Reshaping a helical minibinder against a Cypionkella coat protein

The target is a coat protein from Cypionkella, or possibly one domain of it. The site is a largely nonpolar helical surface, dotted with glycines and bordered by loops and a short stretch of strand.

Target sequence: MATYRHDWELGPVSPTVTALRAMAILQARPNDIFPFTVSGRGGVSSIRLGIIYDLIDTVGPFNNMGTGSDPVQVSVVTSLMFTFNTLAGHHRGAGQTISFECAEVGGNVQLSQYGTYVSTLAHPLTSLFNLGANAGASGAWALQAHNLRLALGIATVPVRFTVW

The starting binder has 66 residues and meets the site with two helices.

Starting binder sequence: SDLEEILEEIERVIELAKEEIEKVRRREEDDDDDDEEDEEDEKLLEKFLKYMEKLYRILRKVEKNQ

The two are predicted to dock like this:
């Protein structure tokens, strides 16, 4: 079981830039903030407890080895965080977690992405694809931080970025 | 910065993917018994490389405009 964590400073705390507001935006409009498509089953557009989401284009070519999506289920939701659990068909396999959390640290709003992983693709090129998936996830989380800064009105570049 | 470190790691992955594609292509040239598994590996590696290169370009735009 390996763990990972990325912390991103979004901007100084102000009446319109708070951890609660940042997380409320992320949960209400995940498709504006995630750098890939977050498709809630049953047509759900927000982050809600128990809903399964298909994450589309997260690692591109790996989706062609499965269903073309990375299914996850939301297992925890609070006003400051939520957690995805991976399901069968996900490129990393079932039983892994990724959490998204906002906090106020040293007078700044911080977005964190952290989780665990225990499985890899079953393929002769597994070590390369694992390196790419890890670097790709880190890159996606940097883009997510940018998109959240944009939604908060504090990004210097007024363009949303996506992986695809 | 964290973004610079991520960009360096993605660049390293891109270089490794290019090296692996060349290894697969040399096996296909040197062996007339082409393996269907090698053709599938090359296609998967090319998609993987294209994905990583696109991500690199996008992250360079984020870095350049911060």
């Amino acid at each position: 079981m390996a763990t990972y964590r990325h912390d991103w400073e979004l901007g100084p705390v102000s009446p319109t830039v708070t951890a609660l507001r940042a997380m409320a935006i992320l949960q209400a409009r995940p498709n504006d903030i995630f750098p890939f498509t977050v498709s809630g089953r049953g047509g759900v557009s927000s982050i809600r407890l128990g809903i399964i989401y298909d994450l589309i284009d997260t690692v591109g070519p790996f989706n062609n080895m499965g269903t073309g999506s990375d299914p996850v289920q939301v297992s925890v939701v609070t006003s400051l965080m939520f957690t995805f659990n991976t399901l069968a068909g996900h490129h990393r396999g079932a039983g892994q977690t990724i959490s998204f959390e906002c906090a106020e640290v040293g007078g700044n709003v911080q977005l964190s992405q952290y989780g665990t992983y225990v499985s890899t693709l079953a393929h002769p090129l597994t070590s390369l694809f694992n390196l790419g998936a890890n670097a790709g996830a880190s890159g996606a989380w940097a883009l997510q931080a940018h998109n959240l800064r944009l939604a908060l009105g504090i990004a210097t570049v007024p363009v949303r970025f996506t992986v695809w | 910065s964290d973004l610079e470190e991520i960009l360096e790691e993605i660049e390293r992955v891109i270089e490794l993917a290019k090296e692996e594609i060349e290894k697969v292509r040399r096996r296909e040239e040197d062996d007339d018994d082409d393996d269907e598994e090698d053709e599938e590996d090359e296609k998967l590696l090319e998609k993987f490389l294209k994905y990583m290169e696109k991500l690199y370009r996008i992250l360079r735009k984020v870095e350049k405009n911060q």

Every structure and binding outcome here comes from a computer prediction, with nothing measured. Each design makes substitutions in the working design, the best so far, and is compared with it.

1. Here's the takeaway for Glu37Asp + Leu59Pro: predicted binding deteriorates sharply. The binder's Leu59, in its second helix, lies against target Gly139 and Leu143, while its Glu37 has no lasting contact. The variant cannot be placed reliably on the target. Proline is the likelier culprit, since it removes a backbone hydrogen bond and tends to kink helices. The starting binder stays.

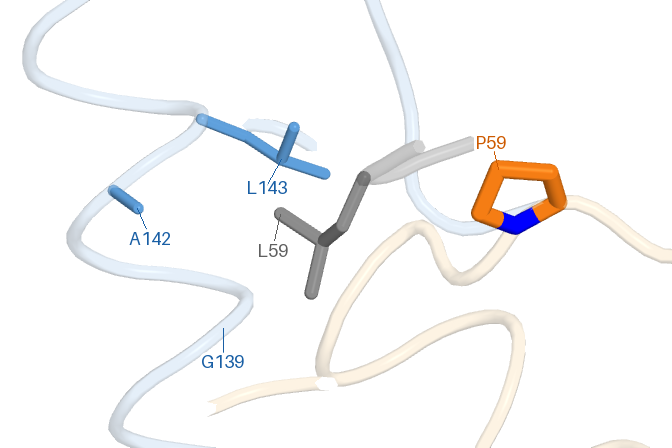
Leu59Pro, with the variant laid onto the earlier design's pose, near target Gly139, Ala142 and Leu143 (old side chain gray, new one orange, target residues blue). Each close-up shows one of several predicted models, with close polar atoms joined by dashes; the text follows the consensus of the predictions, so the two can differ.

2. The predicted affinity of the Ile10Ala + Leu16Met variant, set against the working design, comes out about even. In the binder's first helix, Ala10 gives up isoleucine's contact with target Ala135, while Met16 settles against target Leu128 and Leu131, which leucine only grazes. Gains and losses may cancel, or neither position may matter much. Neither substitution is kept.

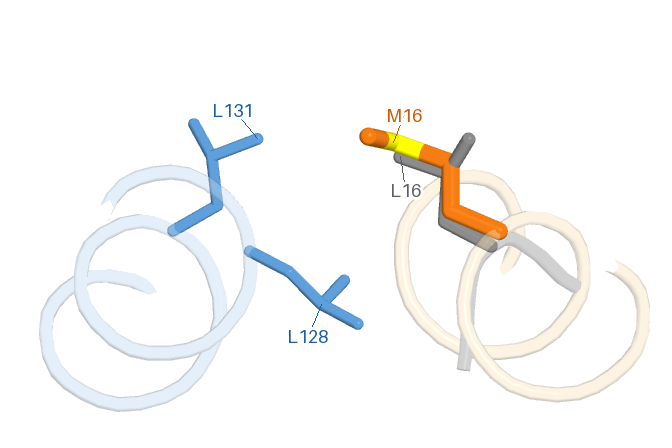
Leu16Met beside target Leu128 and Leu131.

3. For Leu16Gln + Lys61Arg, the model expects binding to hold. The binder's Gln16 skims target Leu128 and Leu131 as leucine does, and its Arg61 rests on target Phe161 as lysine does. A polar group at a marginal contact and an exchange of long, positive side chains both seem easy to accommodate. The working design is unchanged.

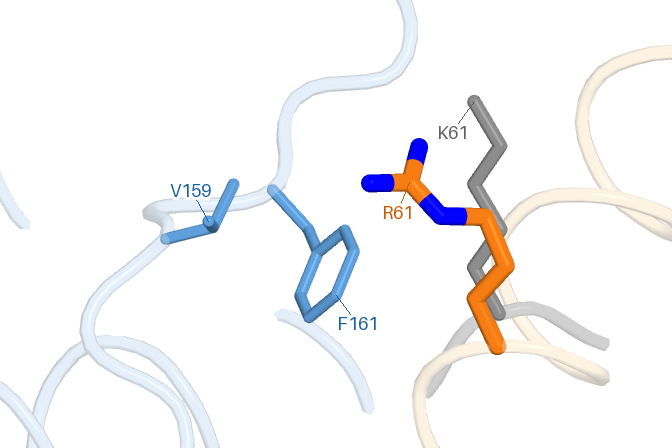
Lys61Arg beside target Val159 and Phe161.

4. Predicted outcome of Ile10Met + Leu59Glu: the pair destabilizes the complex with the target. The binder's Met10 still meets target Ala135, and its Glu59 still meets target Gly139 and Leu143. The contacts persist, but their chemistry differs: a carboxylate now sits against a nonpolar patch, probably shedding water with no charged partner in return. Methionine may also contribute, and both are dropped.

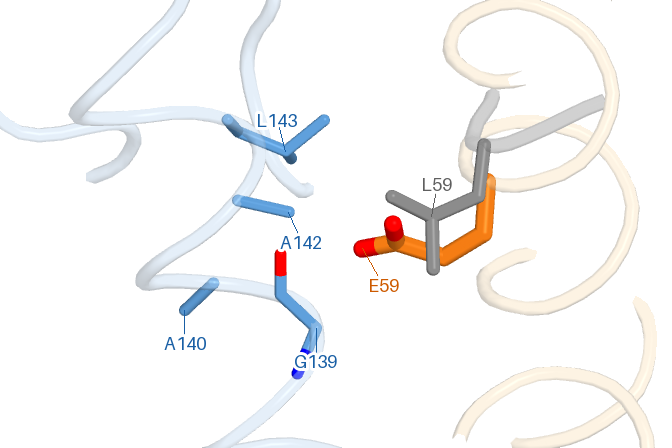
Leu59Glu beside target Gly139, Ala140, Ala142 and Leu143.

5. In the Ile10Lys + Val13Phe variant, the binder's modelled hold on the target is much weaker. The binder's Ile10 and Val13 lie against the target helix, the former at Ala135 and the latter at Leu131 and Gly132. With the substitutions, no dependable binding arrangement emerges. A charge beside alanine or a bulky ring against glycine could each spoil such a close fit. The pair is discarded.

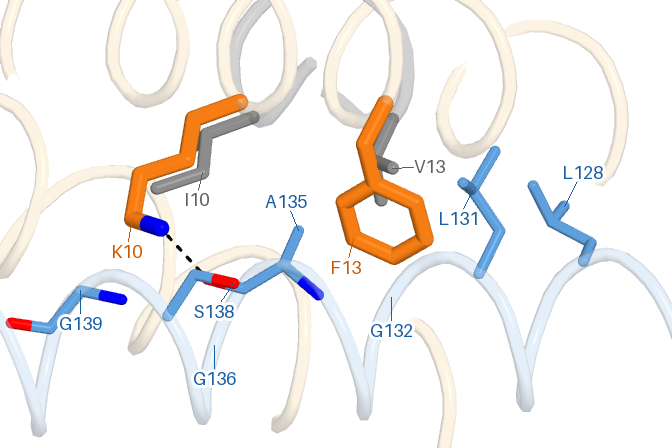
Val13Phe and Ile10Lys along target Leu131, Gly132, Ala135 and Gly136.

6. The binder with Ile58Val + Asn65Ser is predicted to bind the target more avidly than the working design. Its Val58 keeps target Leu143 and Phe161 and trades target Val163 for Val159, which the binder's Lys61 now reaches too. Its Ser65 touches target Val157, as asparagine does. Smaller side chains may let the end of the second helix nestle against this target loop, though neither can be credited alone. This becomes the working design.

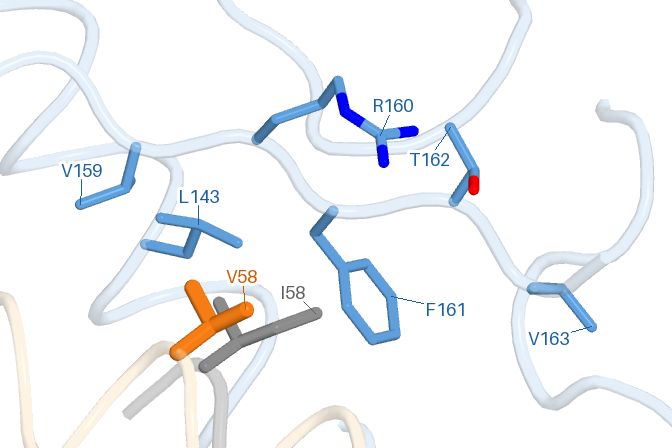
Ile58Val among target Leu143, Val159, Phe161 and Val163.

7. Here's the takeaway for Phe48Lys + Lys54Trp: computed binding deteriorates. The binder's Phe48 nests among target Phe62, Leu128, Phe129 and Gly132, and lysine exchanges that packing for a hydrogen bond to the backbone of target Gly60. The binder's Trp54 still touches target Phe161 but loses lysine's hydrogen bonds to the backbone of target Thr162 and Val163. Each site plausibly gets the chemistry that suits the other. Neither substitution is kept.

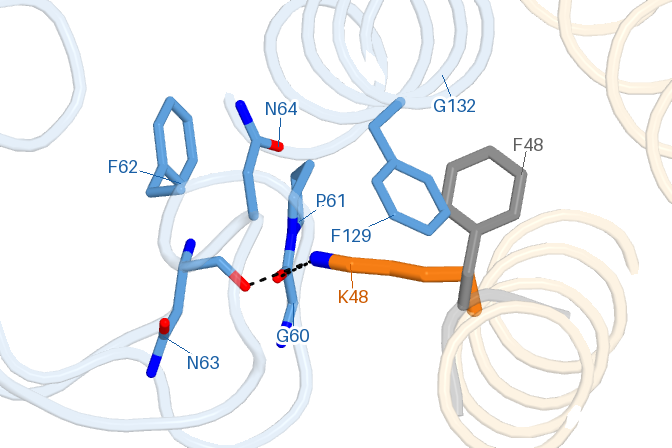
Phe48Lys near target Gly60, Phe62, Phe129 and Gly132.

8. The predicted affinity of the Ile6Asn + Leu55Glu variant comes out far behind that of the working design. The binder's Asn6 keeps target Ser138 but loses target Trp8. Its Leu55 covers target Gly136, Gly139 and Phe161, whereas glutamate retains only Gly136 and hydrogen-bonds to the backbone of target Ala140. The binder's Tyr51 also slips off target Phe161 and Val163. The new bond appears to be poor payment for the lost nonpolar packing, and the pair is dropped.

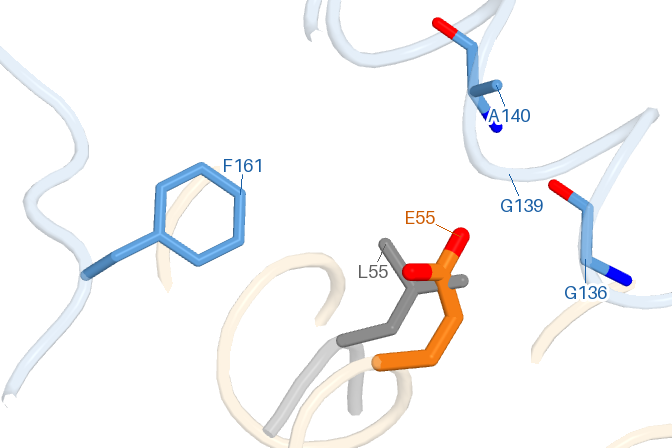
Leu55Glu beside target Gly136, Gly139, Ala140 and Phe161.

9. For Leu16Asp + Lys61Ile, the model expects binding to stay about where it is. The binder's Asp16 only brushes target Leu128, where leucine now sits snugly, and its Ile61 takes over lysine's contact with target Val159. Adding a charge at one position and removing one at the other has little net effect, suggesting that both lie on a forgiving rim. The working design stands.

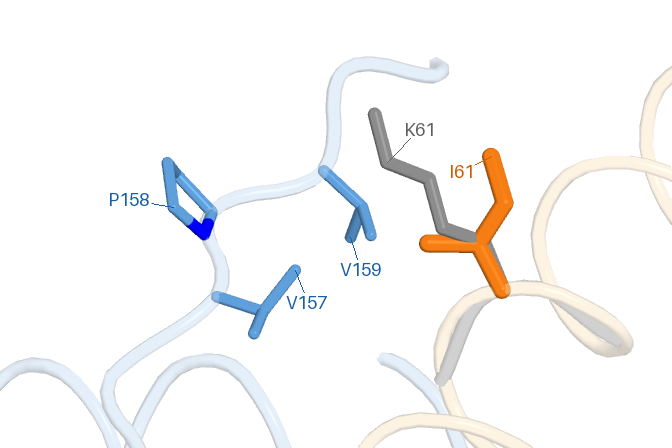
Lys61Ile beside target Val157, Pro158 and Val159.

10. Predicted outcome of Glu20Leu + Lys61Pro: the pair greatly destabilizes the complex. The binder's Leu20 hardly reaches target Leu125 and Leu128, both of which glutamate contacts. Its Pro61 shifts from target Val159 to Phe161, and its Lys54 loses the hydrogen bond to target Thr162. Since arginine and isoleucine appear tolerated at binder position 61, a proline-distorted helix is a reasonable suspect, although Leu20 may share the blame. Both are set aside.

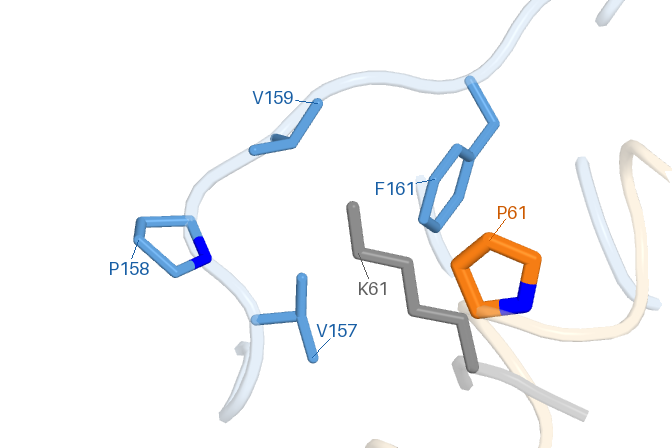
Lys61Pro near target Val157, Val159 and Phe161.

11. In the Met52Arg + Gln66Asn variant, the binder's predicted hold on the target is far weaker. The binder's Met52 rests on target Phe62, while its terminal Gln66 scarcely touches target Arg149. The variant has no trustworthy placement, so its contacts cannot be read. A long, charged arginine within the interface seems more likely to disrupt it than a shorter amide at the tail. Neither is carried forward.

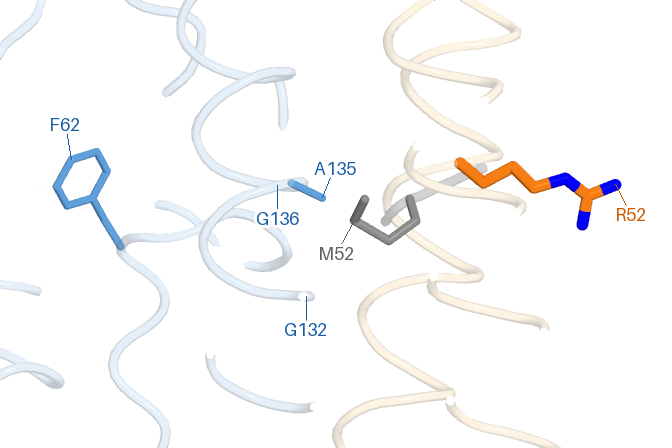
Met52Arg near target Phe62, Gly132, Ala135 and Gly136.

12. The binder with Asp2Met + Met52His should, by prediction, bind more avidly than the working design. Its Met2 lies against target Trp8, where aspartate has no stable contact in the working design. Its His52 leaves target Phe62 to sit on target Gly132 and hydrogen-bond to that backbone. Glycine leaves the backbone accessible, which may suit a compact, usually neutral ring better than arginine. Either substitution could supply the gain, and both enter the working design.

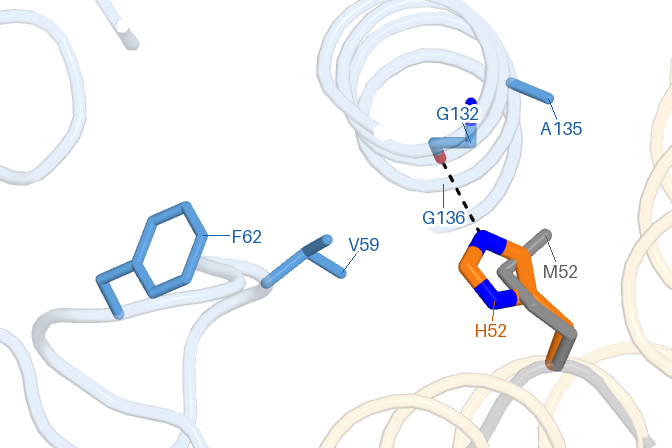
Met52His near target Phe62, Gly132 and Gly136.

13. Here's the takeaway for Leu7Ile + Phe48Met: predicted binding improves. Binder position 7 makes no persistent target contact with either residue. The binder's Met48 keeps target Leu128 and Phe129, leaves Gly132, and adds target Pro61 and Phe62. The binder's Leu44 and Lys47 also reach target Pro61, and its Tyr51 hydrogen-bonds to the backbone of target Thr58. Flexible methionine may let this loop fit more closely, though an indirect effect of Ile7 remains possible. Both join the working design.

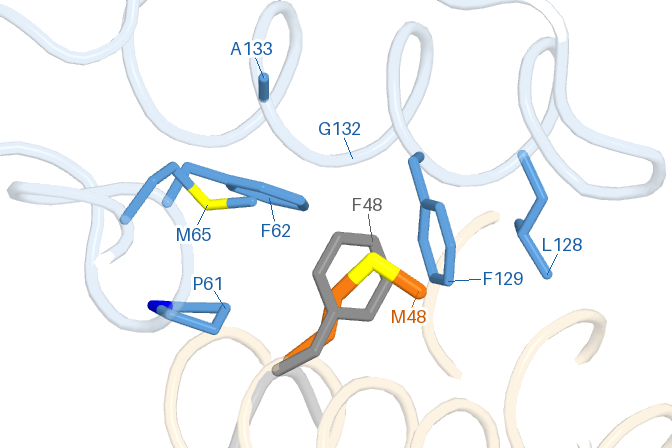
Phe48Met among target Pro61, Phe62, Leu128 and Phe129.

14. The computed affinity of the Met48Ile + Lys54Tyr variant, set against the working design, comes out behind. The binder's shorter, branched Ile48 loses target Leu128. Its Tyr54 looks well connected, hydrogen-bonding to the backbone of target Arg160 and Thr162 and lying against target Phe161 and Trp164. Farther away, however, the binder's Asp41 loses its hydrogen bond to target His123, and its Glu20 leaves target Leu125. Local gains may come at the expense of the overall fit. The pair is dropped.

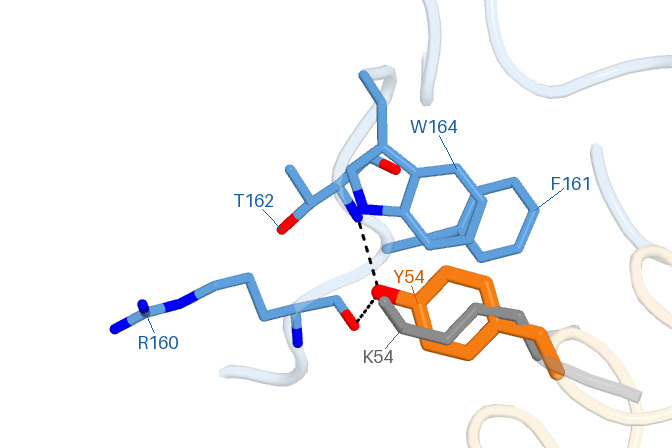
Lys54Tyr beside target Arg160, Phe161, Thr162 and Trp164.

15. For Met48Trp + Val62Ser, the model expects binding to fall steeply. The binder's Trp48 keeps target Pro61 and Phe129 but exchanges target Phe62 and Leu128 for Gly132 and Ala133. Its Ser62 hydrogen-bonds to target His146 but gives up valine's contact with target Val159. An oversized ring, lost nonpolar cover, or both could explain the drop. The working design stays.

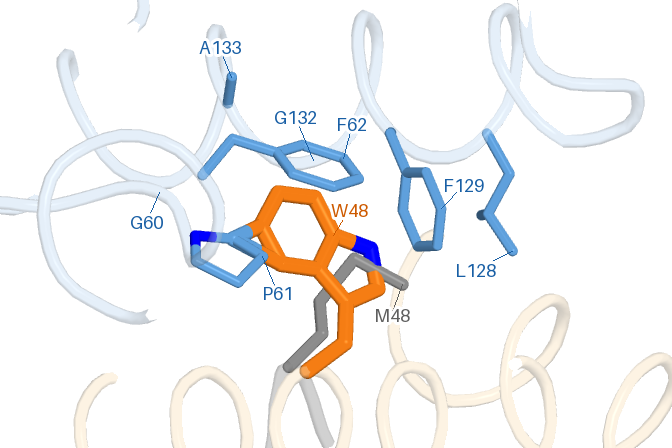
Met48Trp among target Pro61, Phe62, Leu128, Phe129, Gly132 and Ala133.

16. Predicted outcome of Leu55Met + Leu59Trp: the pair severely destabilizes the complex. Both binder leucines lie on target Gly139 and Leu143, and Leu55 also reaches target Gly136 and Phe161. No convincing bound structure is found for the variant. The replacements are nonpolar, so shape is the likelier problem, perhaps because tryptophan holds the helices apart. Neither is kept.

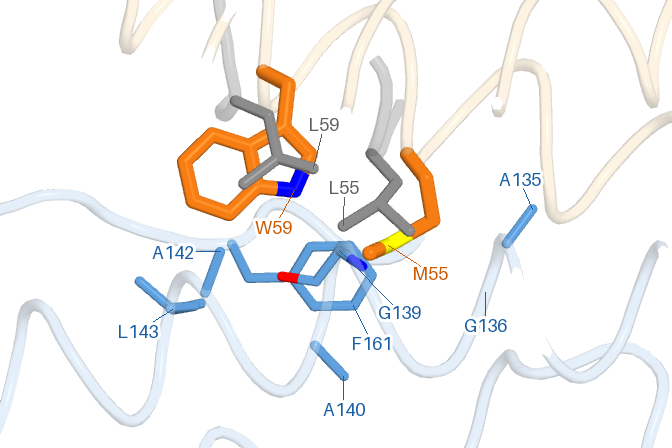
Leu55Met and Leu59Trp near target Gly136, Gly139, Leu143 and Phe161.

The best overall is design 13, which carries Asp2Met + Leu7Ile + Phe48Met + Met52His + Ile58Val + Asn65Ser. It is predicted to bind far better than the starting binder, with a confidently modelled interface.

Final binder sequence: SMLEEIIEEIERVIELAKEEIEKVRRREEDDDDDDEEDEEDEKLLEKMLKYHEKLYRVLRKVEKSQ

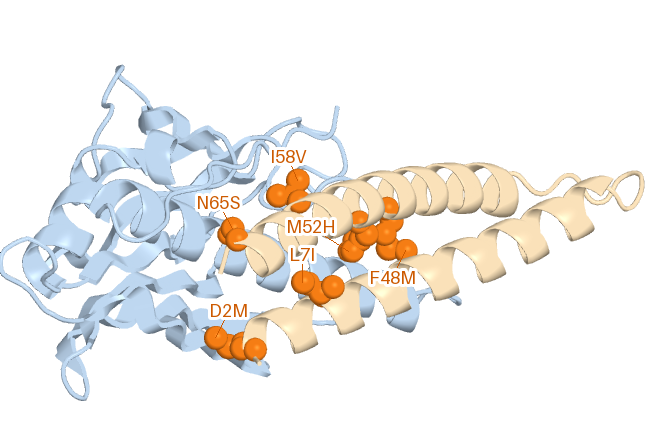
The whole final complex, with the target pale blue, the binder pale orange and side chains that differ from the start as orange spheres.

So what does this target want? Substitutions come in pairs, so preferences at single positions remain inferences, but the predictions favor medium-sized nonpolar side chains along the binder's second helix. That means methionine at 48 between target Pro61, Phe62, Leu128 and Phe129, leucines at 55 and 59 over target Gly139 and Leu143, and valines at 58 and 62 against target Val159. The favored polar contacts mostly reach target backbone: Tyr51 to Thr58, His52 to Gly132 and Lys54 to Thr162. The binder's Asp41 adds a hydrogen bond to target His123, and a small serine suits binder position 65.

On the first helix, the predictions favor Met2 and Ile6 against target Trp8, and a compact Val13 against target Gly132. Binder positions 16 and 61 accept varied chemistry, and alanine seems tolerable at 10. The modelled results argue against proline in the second helix, charges at binder positions 10, 48, 52, 55 and 59, and bulky rings at 13, 54 and 59, as well as tryptophan or isoleucine at 48. A new hydrogen bond that costs nonpolar packing tends to be a poor trade in these predictions.